# Mutating a minibinder against benzoylsuccinyl-CoA thiolase

The target is a bacterial benzoylsuccinyl-CoA thiolase.

Target sequence: MSTTPTAPVIEDWFSHDPEPHLIGTRCKQCATYYFPKQTSFCRNPDCFSSDFDEVPLSRTGKVWSYTKHFYQPPEPFITDGEEFEPYTIVGVELEAEKMMVLGQLAADASFEDLKAGIEMELVIEKLYHRDGTDYMIWKWKPTAS

Starting binder, the first reference: GVKMMLIEIFKKLNEIRSILEKPEKLSKKDKERVIELSEEVMDLIFEVKRKLSPDDKELQKLYQRAKKIMQELDELNKKRQQ

Every structure and binding outcome here is computed, not measured.

## Around the target's Phe41 and Phe48

Q: True or false: K31L is predicted to outperform the reference.

A: False, it is predicted to underperform badly. Lys31, on binder helix 2, lies against the target's Phe48, and with leucine the model finds no reliable binding mode. The site may need lysine's reach or positive charge as well as its nonpolar stem.

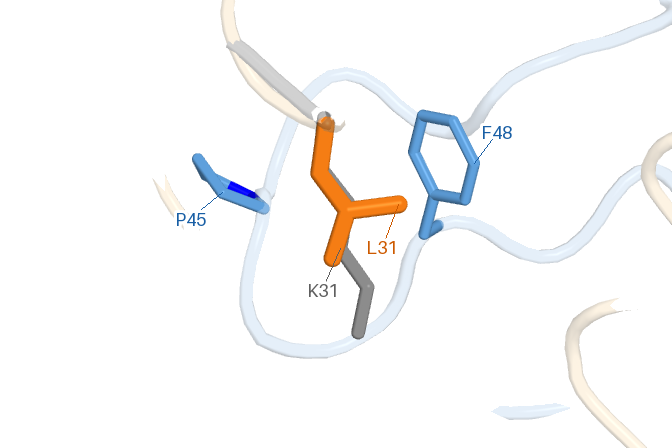
K31L overlaid on the reference pose near target Pro45 and Phe48, with the old side chain gray, the new orange and the target's residues blue. Throughout, dashed lines are the polar contacts of just the one model drawn; only those that persist from model to model count as bonds in the text.

Q: Would S38L/Q64E/D74V be preferred over the reference?

A: No, the reference is predicted to bind far better. Binder Ser38, on helix 2, touches target Phe41. On helix 3, Asp74 hydrogen-bonds to target Ser40, while Gln64 has no lasting contact. The mutant cannot be placed reliably. Leucine might crowd Phe41, but the three mutations cannot be separated here.

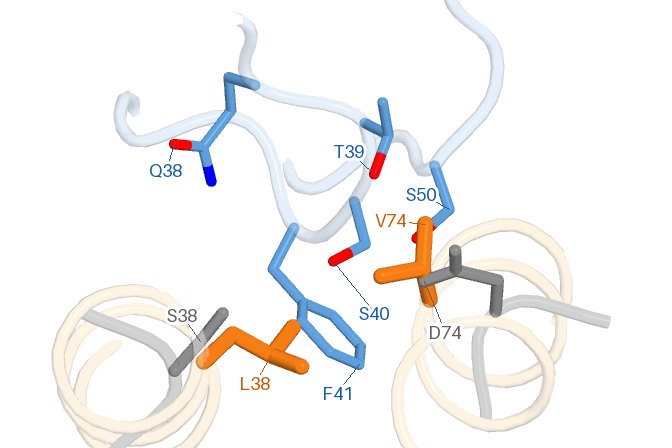
S38L and D74V overlaid on the reference pose near target Ser40, Phe41 and Ser50.

Q: Imagine a binder differing from the reference only by L20R. How would its affinity compare?

A: Its predicted affinity is lower. Leu20, on binder helix 1, rests against target Phe41, and the arginine mutant's placement is uncertain. A charged group probably makes a poor substitute for this nonpolar cover on the ring.

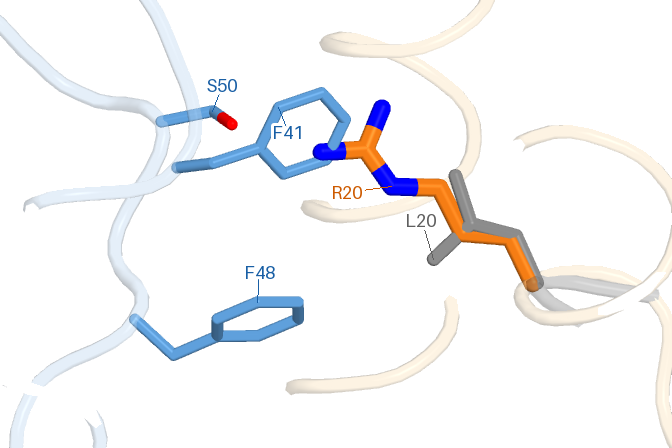
L20R overlaid on the reference pose near target Phe41, Phe48 and Ser50.

## The target loop from Pro45 to Ser50

Q: How does E32I alter recognition of the target?

A: Predicted recognition improves, and this mutant becomes the reference. Glutamate and isoleucine at this helix 2 position both touch target Pro45. Isoleucine plausibly suits the nonpolar proline ring better, and it removes a negative charge from a loop that carries the target's Asp46.

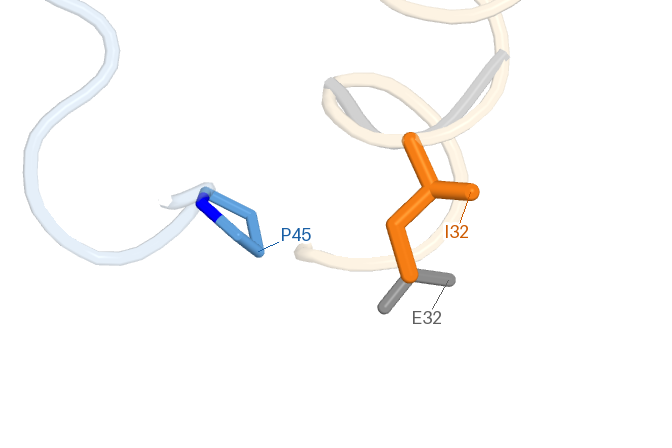
E32I beside target Pro45.

Q: What is the net effect of L73M/N77T/Q81Y, all on helix 3?

A: A large predicted loss in binding, with no dependable pose. Binder Leu73 only grazes target Phe41, but Asn77 touches Phe41 and Phe48 and hydrogen-bonds to Ser50 and the Phe48 backbone. Binder Gln81 bonds to that backbone too. Replacing both amides probably disrupts this network, though neither is tested alone.

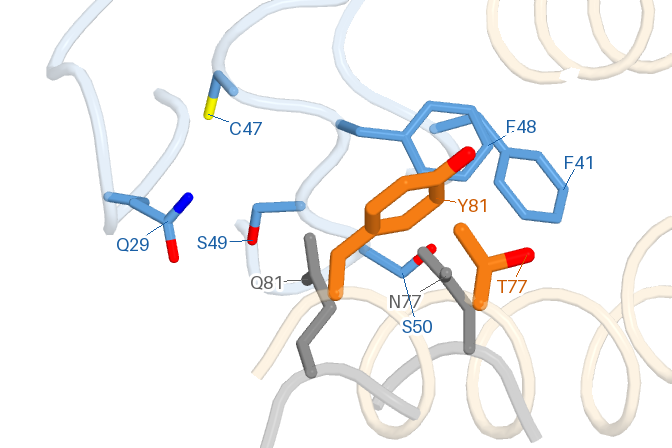
N77T and Q81Y overlaid on the reference pose near target Phe41, Phe48 and Ser50.

Q: Is K31R better, worse or a tie?

A: A predicted tie, so the reference stays. Like lysine, arginine lies against target Pro45 and Phe48, and it adds a hydrogen bond to the Pro45 backbone without evident gain. Taken with K31L, this suggests that the position favors a long, positive side chain.

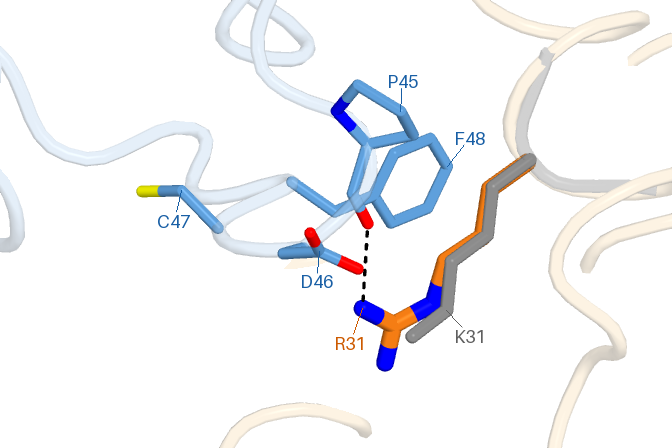
K31R beside target Pro45, Asp46 and Phe48.

## Facing the target's Ser40 to Arg43

Q: True or false: I16L/D74M/N77S is predicted to outperform the reference.

A: False, it is predicted to fall far short, and its pose is unresolved. Ile16, on binder helix 1, touches target Phe41, and binder Asp74 bonds to Ser40 and touches Ser50. Serine may be too short to reproduce Asn77's hydrogen bonds, although the other two mutations could contribute.

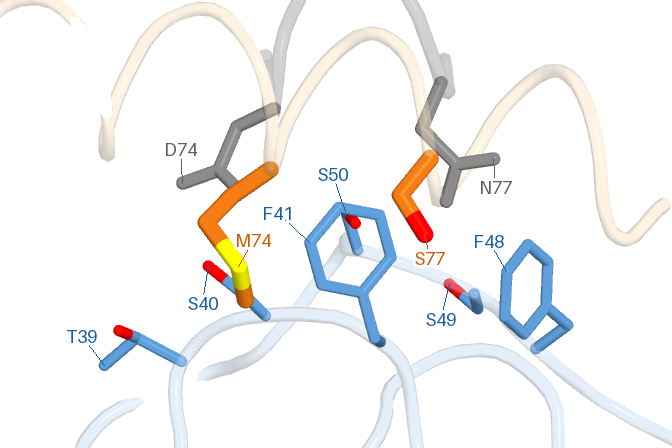
D74M and N77S overlaid on the reference pose near target Ser40, Phe41, Phe48 and Ser50.

Q: Would D74V alone be preferred over the reference?

A: Yes, it is predicted to bind better and becomes the reference. Valine gives up aspartate's hydrogen bond to target Ser40 and its contact with Ser50, and simply nestles against Ser40. That bond may not have repaid the cost of partly burying a charge. This also casts suspicion on the other mutations in S38L/Q64E/D74V.

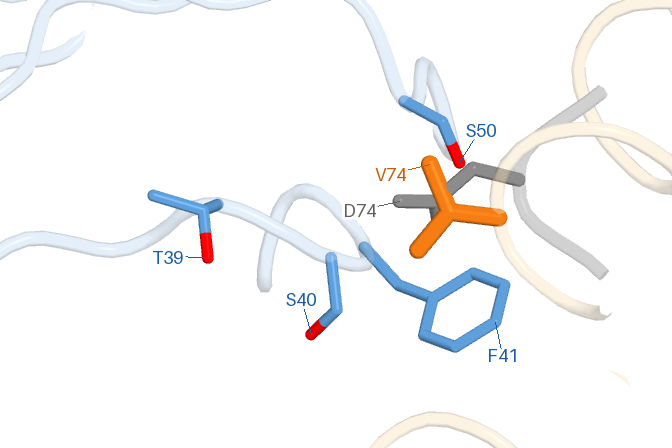
D74V beside target Ser40, Phe41 and Ser50.

Q: Imagine the reference carrying I16V/E39S/N77D. How would its affinity compare?

A: Its predicted affinity is much lower, and no convincing complex emerges. Binder Ile16 now only brushes target Phe41, but Glu39, on helix 2, forms a salt bridge with target Arg43 that serine cannot make. Aspartate at binder position 77 lacks asparagine's hydrogen-bond donor. Either loss could matter.

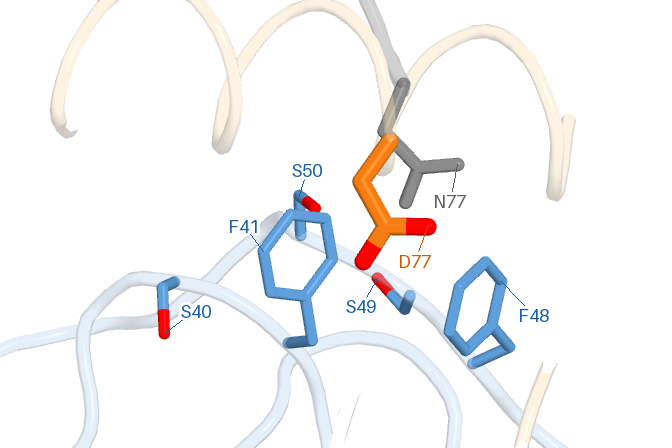
N77D overlaid on the reference pose near target Phe41, Phe48 and Ser50.

Q: How does I35E alter recognition?

A: Predicted recognition worsens sharply, leaving no trustworthy pose. Ile35, on binder helix 2, fits against target Arg43, Pro45 and Phe48 at once. Glutamate might seem a partner for the arginine, but this spot apparently needs nonpolar bulk.

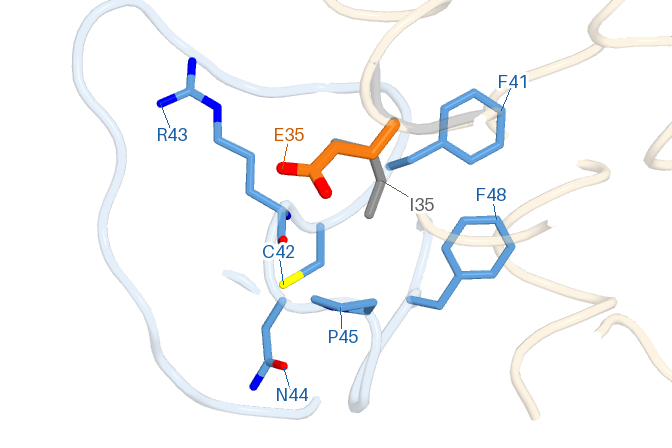
I35E overlaid on the reference pose near target Arg43, Pro45 and Phe48.

## Across helices 2 and 3

Q: What is the net effect of K31R/R50Y/L59K?

A: A predicted gain in binding, and all three mutations enter the reference. Binder Arg31 bonds to the target's Pro45 backbone and touches Pro45 and Phe48, while binder Leu26, in a loop, gains contact with Phe48. On helix 2, R50Y trades a salt bridge with target Glu75 for glancing contact with Val9 and Ile10. Position 59, on helix 3, has no steady contact either way. K31R alone tied earlier, so the contacts do not single out a cause.

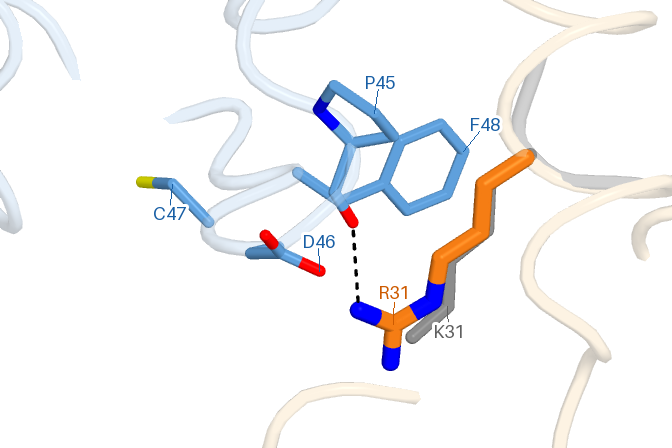
K31R beside target Pro45, Asp46 and Phe48.

Q: Is the reversion V74D better, worse or a tie?

A: Much worse, by prediction. Aspartate restores the hydrogen bond to target Ser40. Binder Ile16 gains contact with target Phe41 and Asn77 with Ser50, while Leu20 loses Phe48. The result reinforces the inference that a negative charge here costs more than its bond provides.

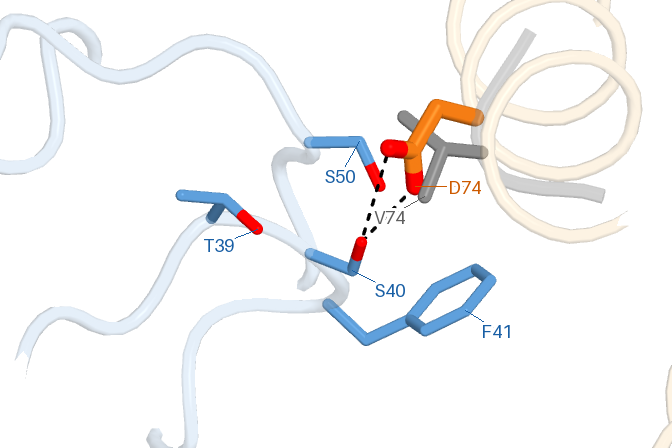
V74D beside target Ser40, Phe41 and Ser50.

Q: True or false: V34T/Q71E/V74A is predicted to outperform the reference.

A: False, the two are predicted to tie, and the reference stays. Thr34, on binder helix 2, resembles valine in shape and keeps its contacts with target Phe41 and Phe48. Ala74 still touches target Ser40, and binder Asn77 adds packing with Ser50. Position 71, on helix 3, makes no regular contact before or after. Position 74 seems to accept more than one small, uncharged residue.

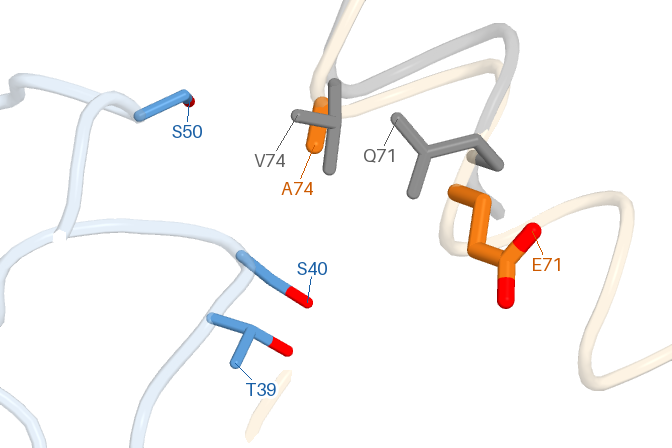
V74A and Q71E with target Thr39, Ser40 and Ser50.

Q: Would I35V/Y50F/N77D be preferred over the reference?

A: No, the reference is predicted to bind far better, and the mutant's position is unclear. Binder Tyr50 only skims target Val9 and Ile10. Shortening Ile35 against target Arg43, Pro45 and Phe48, or losing Asn77's hydrogen-bond donor, seems a likelier cause.

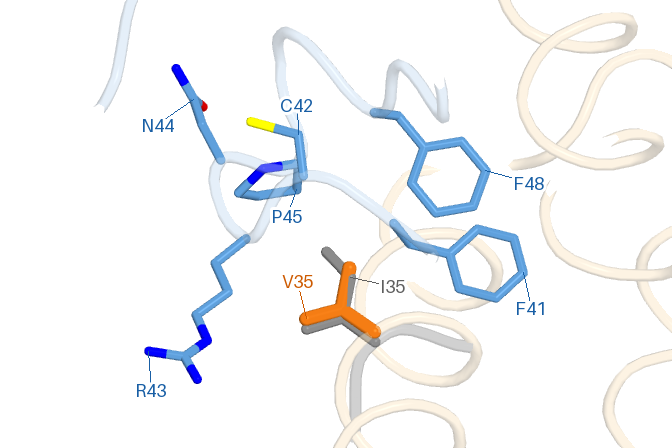
I35V overlaid on the reference pose near target Arg43, Pro45 and Phe48.

Q: Imagine the reference carrying S38L/Y50R/A66V. How would its affinity compare?

A: Its predicted affinity is much lower, with no settled pose. Binder Ala66, on helix 3, has no stable target contact, and earlier references accommodated Arg50. Both mutants containing S38L fare badly, hinting at too little room beside target Phe41, though neither isolates it.

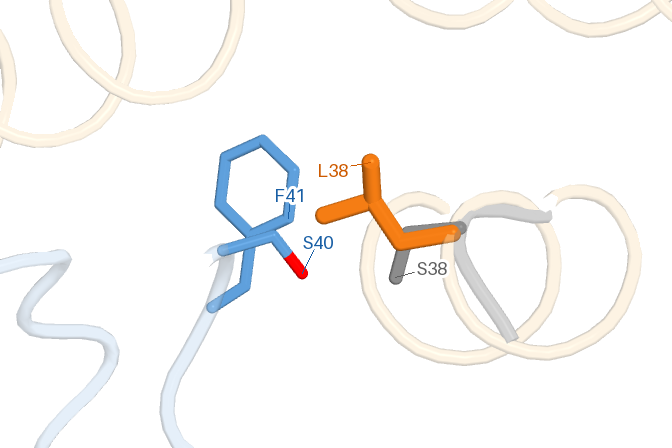
S38L overlaid on the reference pose near target Ser40 and Phe41.

## Helix 1

Q: How does N14E alter recognition?

A: Predicted recognition is essentially unchanged, so the reference stays. Neither asparagine nor glutamate at this binder position keeps contact with the target, which probably explains the indifference.

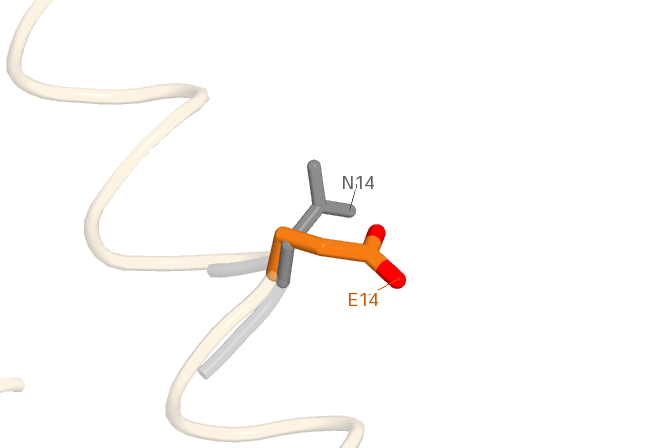
N14E, with no target residue close enough to draw.

## What the target wants

The best design carries K31R/E32I/R50Y/L59K/D74V. It is predicted to bind far better than the start, with a confidently modelled interface.

Final sequence: GVKMMLIEIFKKLNEIRSILEKPEKLSKKDRIRVIELSEEVMDLIFEVKYKLSPDDKEKQKLYQRAKKIMQELVELNKKRQQ

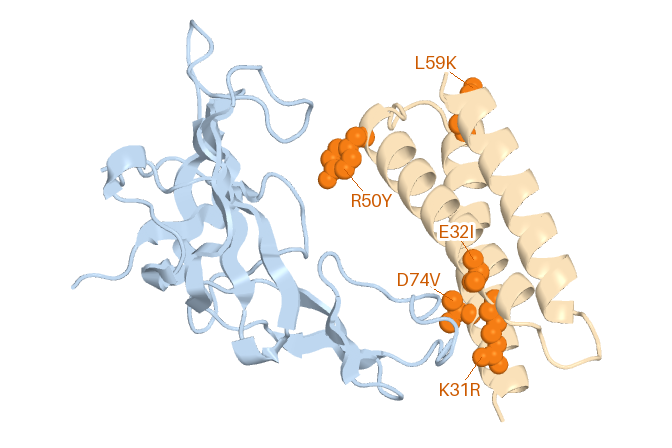
The final complex, with the target pale blue, the binder pale orange and side chains that differ from the start as orange spheres.

The predictions favor nonpolar cover for the target's Phe41, Pro45 and Phe48, supplied by binder Leu20, Leu26, Ile32, Val34 and Ile35. They favor a long, positive residue at binder position 31 and a small, uncharged one at 74, facing target Ser40.

Several polar residues look worth keeping, though they were changed only in combinations. Binder Asn77 and Gln81 bond to the target's Phe48 backbone, Asn77 also bonds to Ser50, and Glu39 pairs with Arg43. The final model also shows binder Lys28 pairing with target Asp46 and binder Phe46 against Trp13, both untested.

The predictions disfavor arginine at binder position 20, leucine at 31, acidic residues at 32, 35 and 74 and, less certainly, bulk at 38. Against this target, an extra hydrogen bond does not by itself improve predicted binding.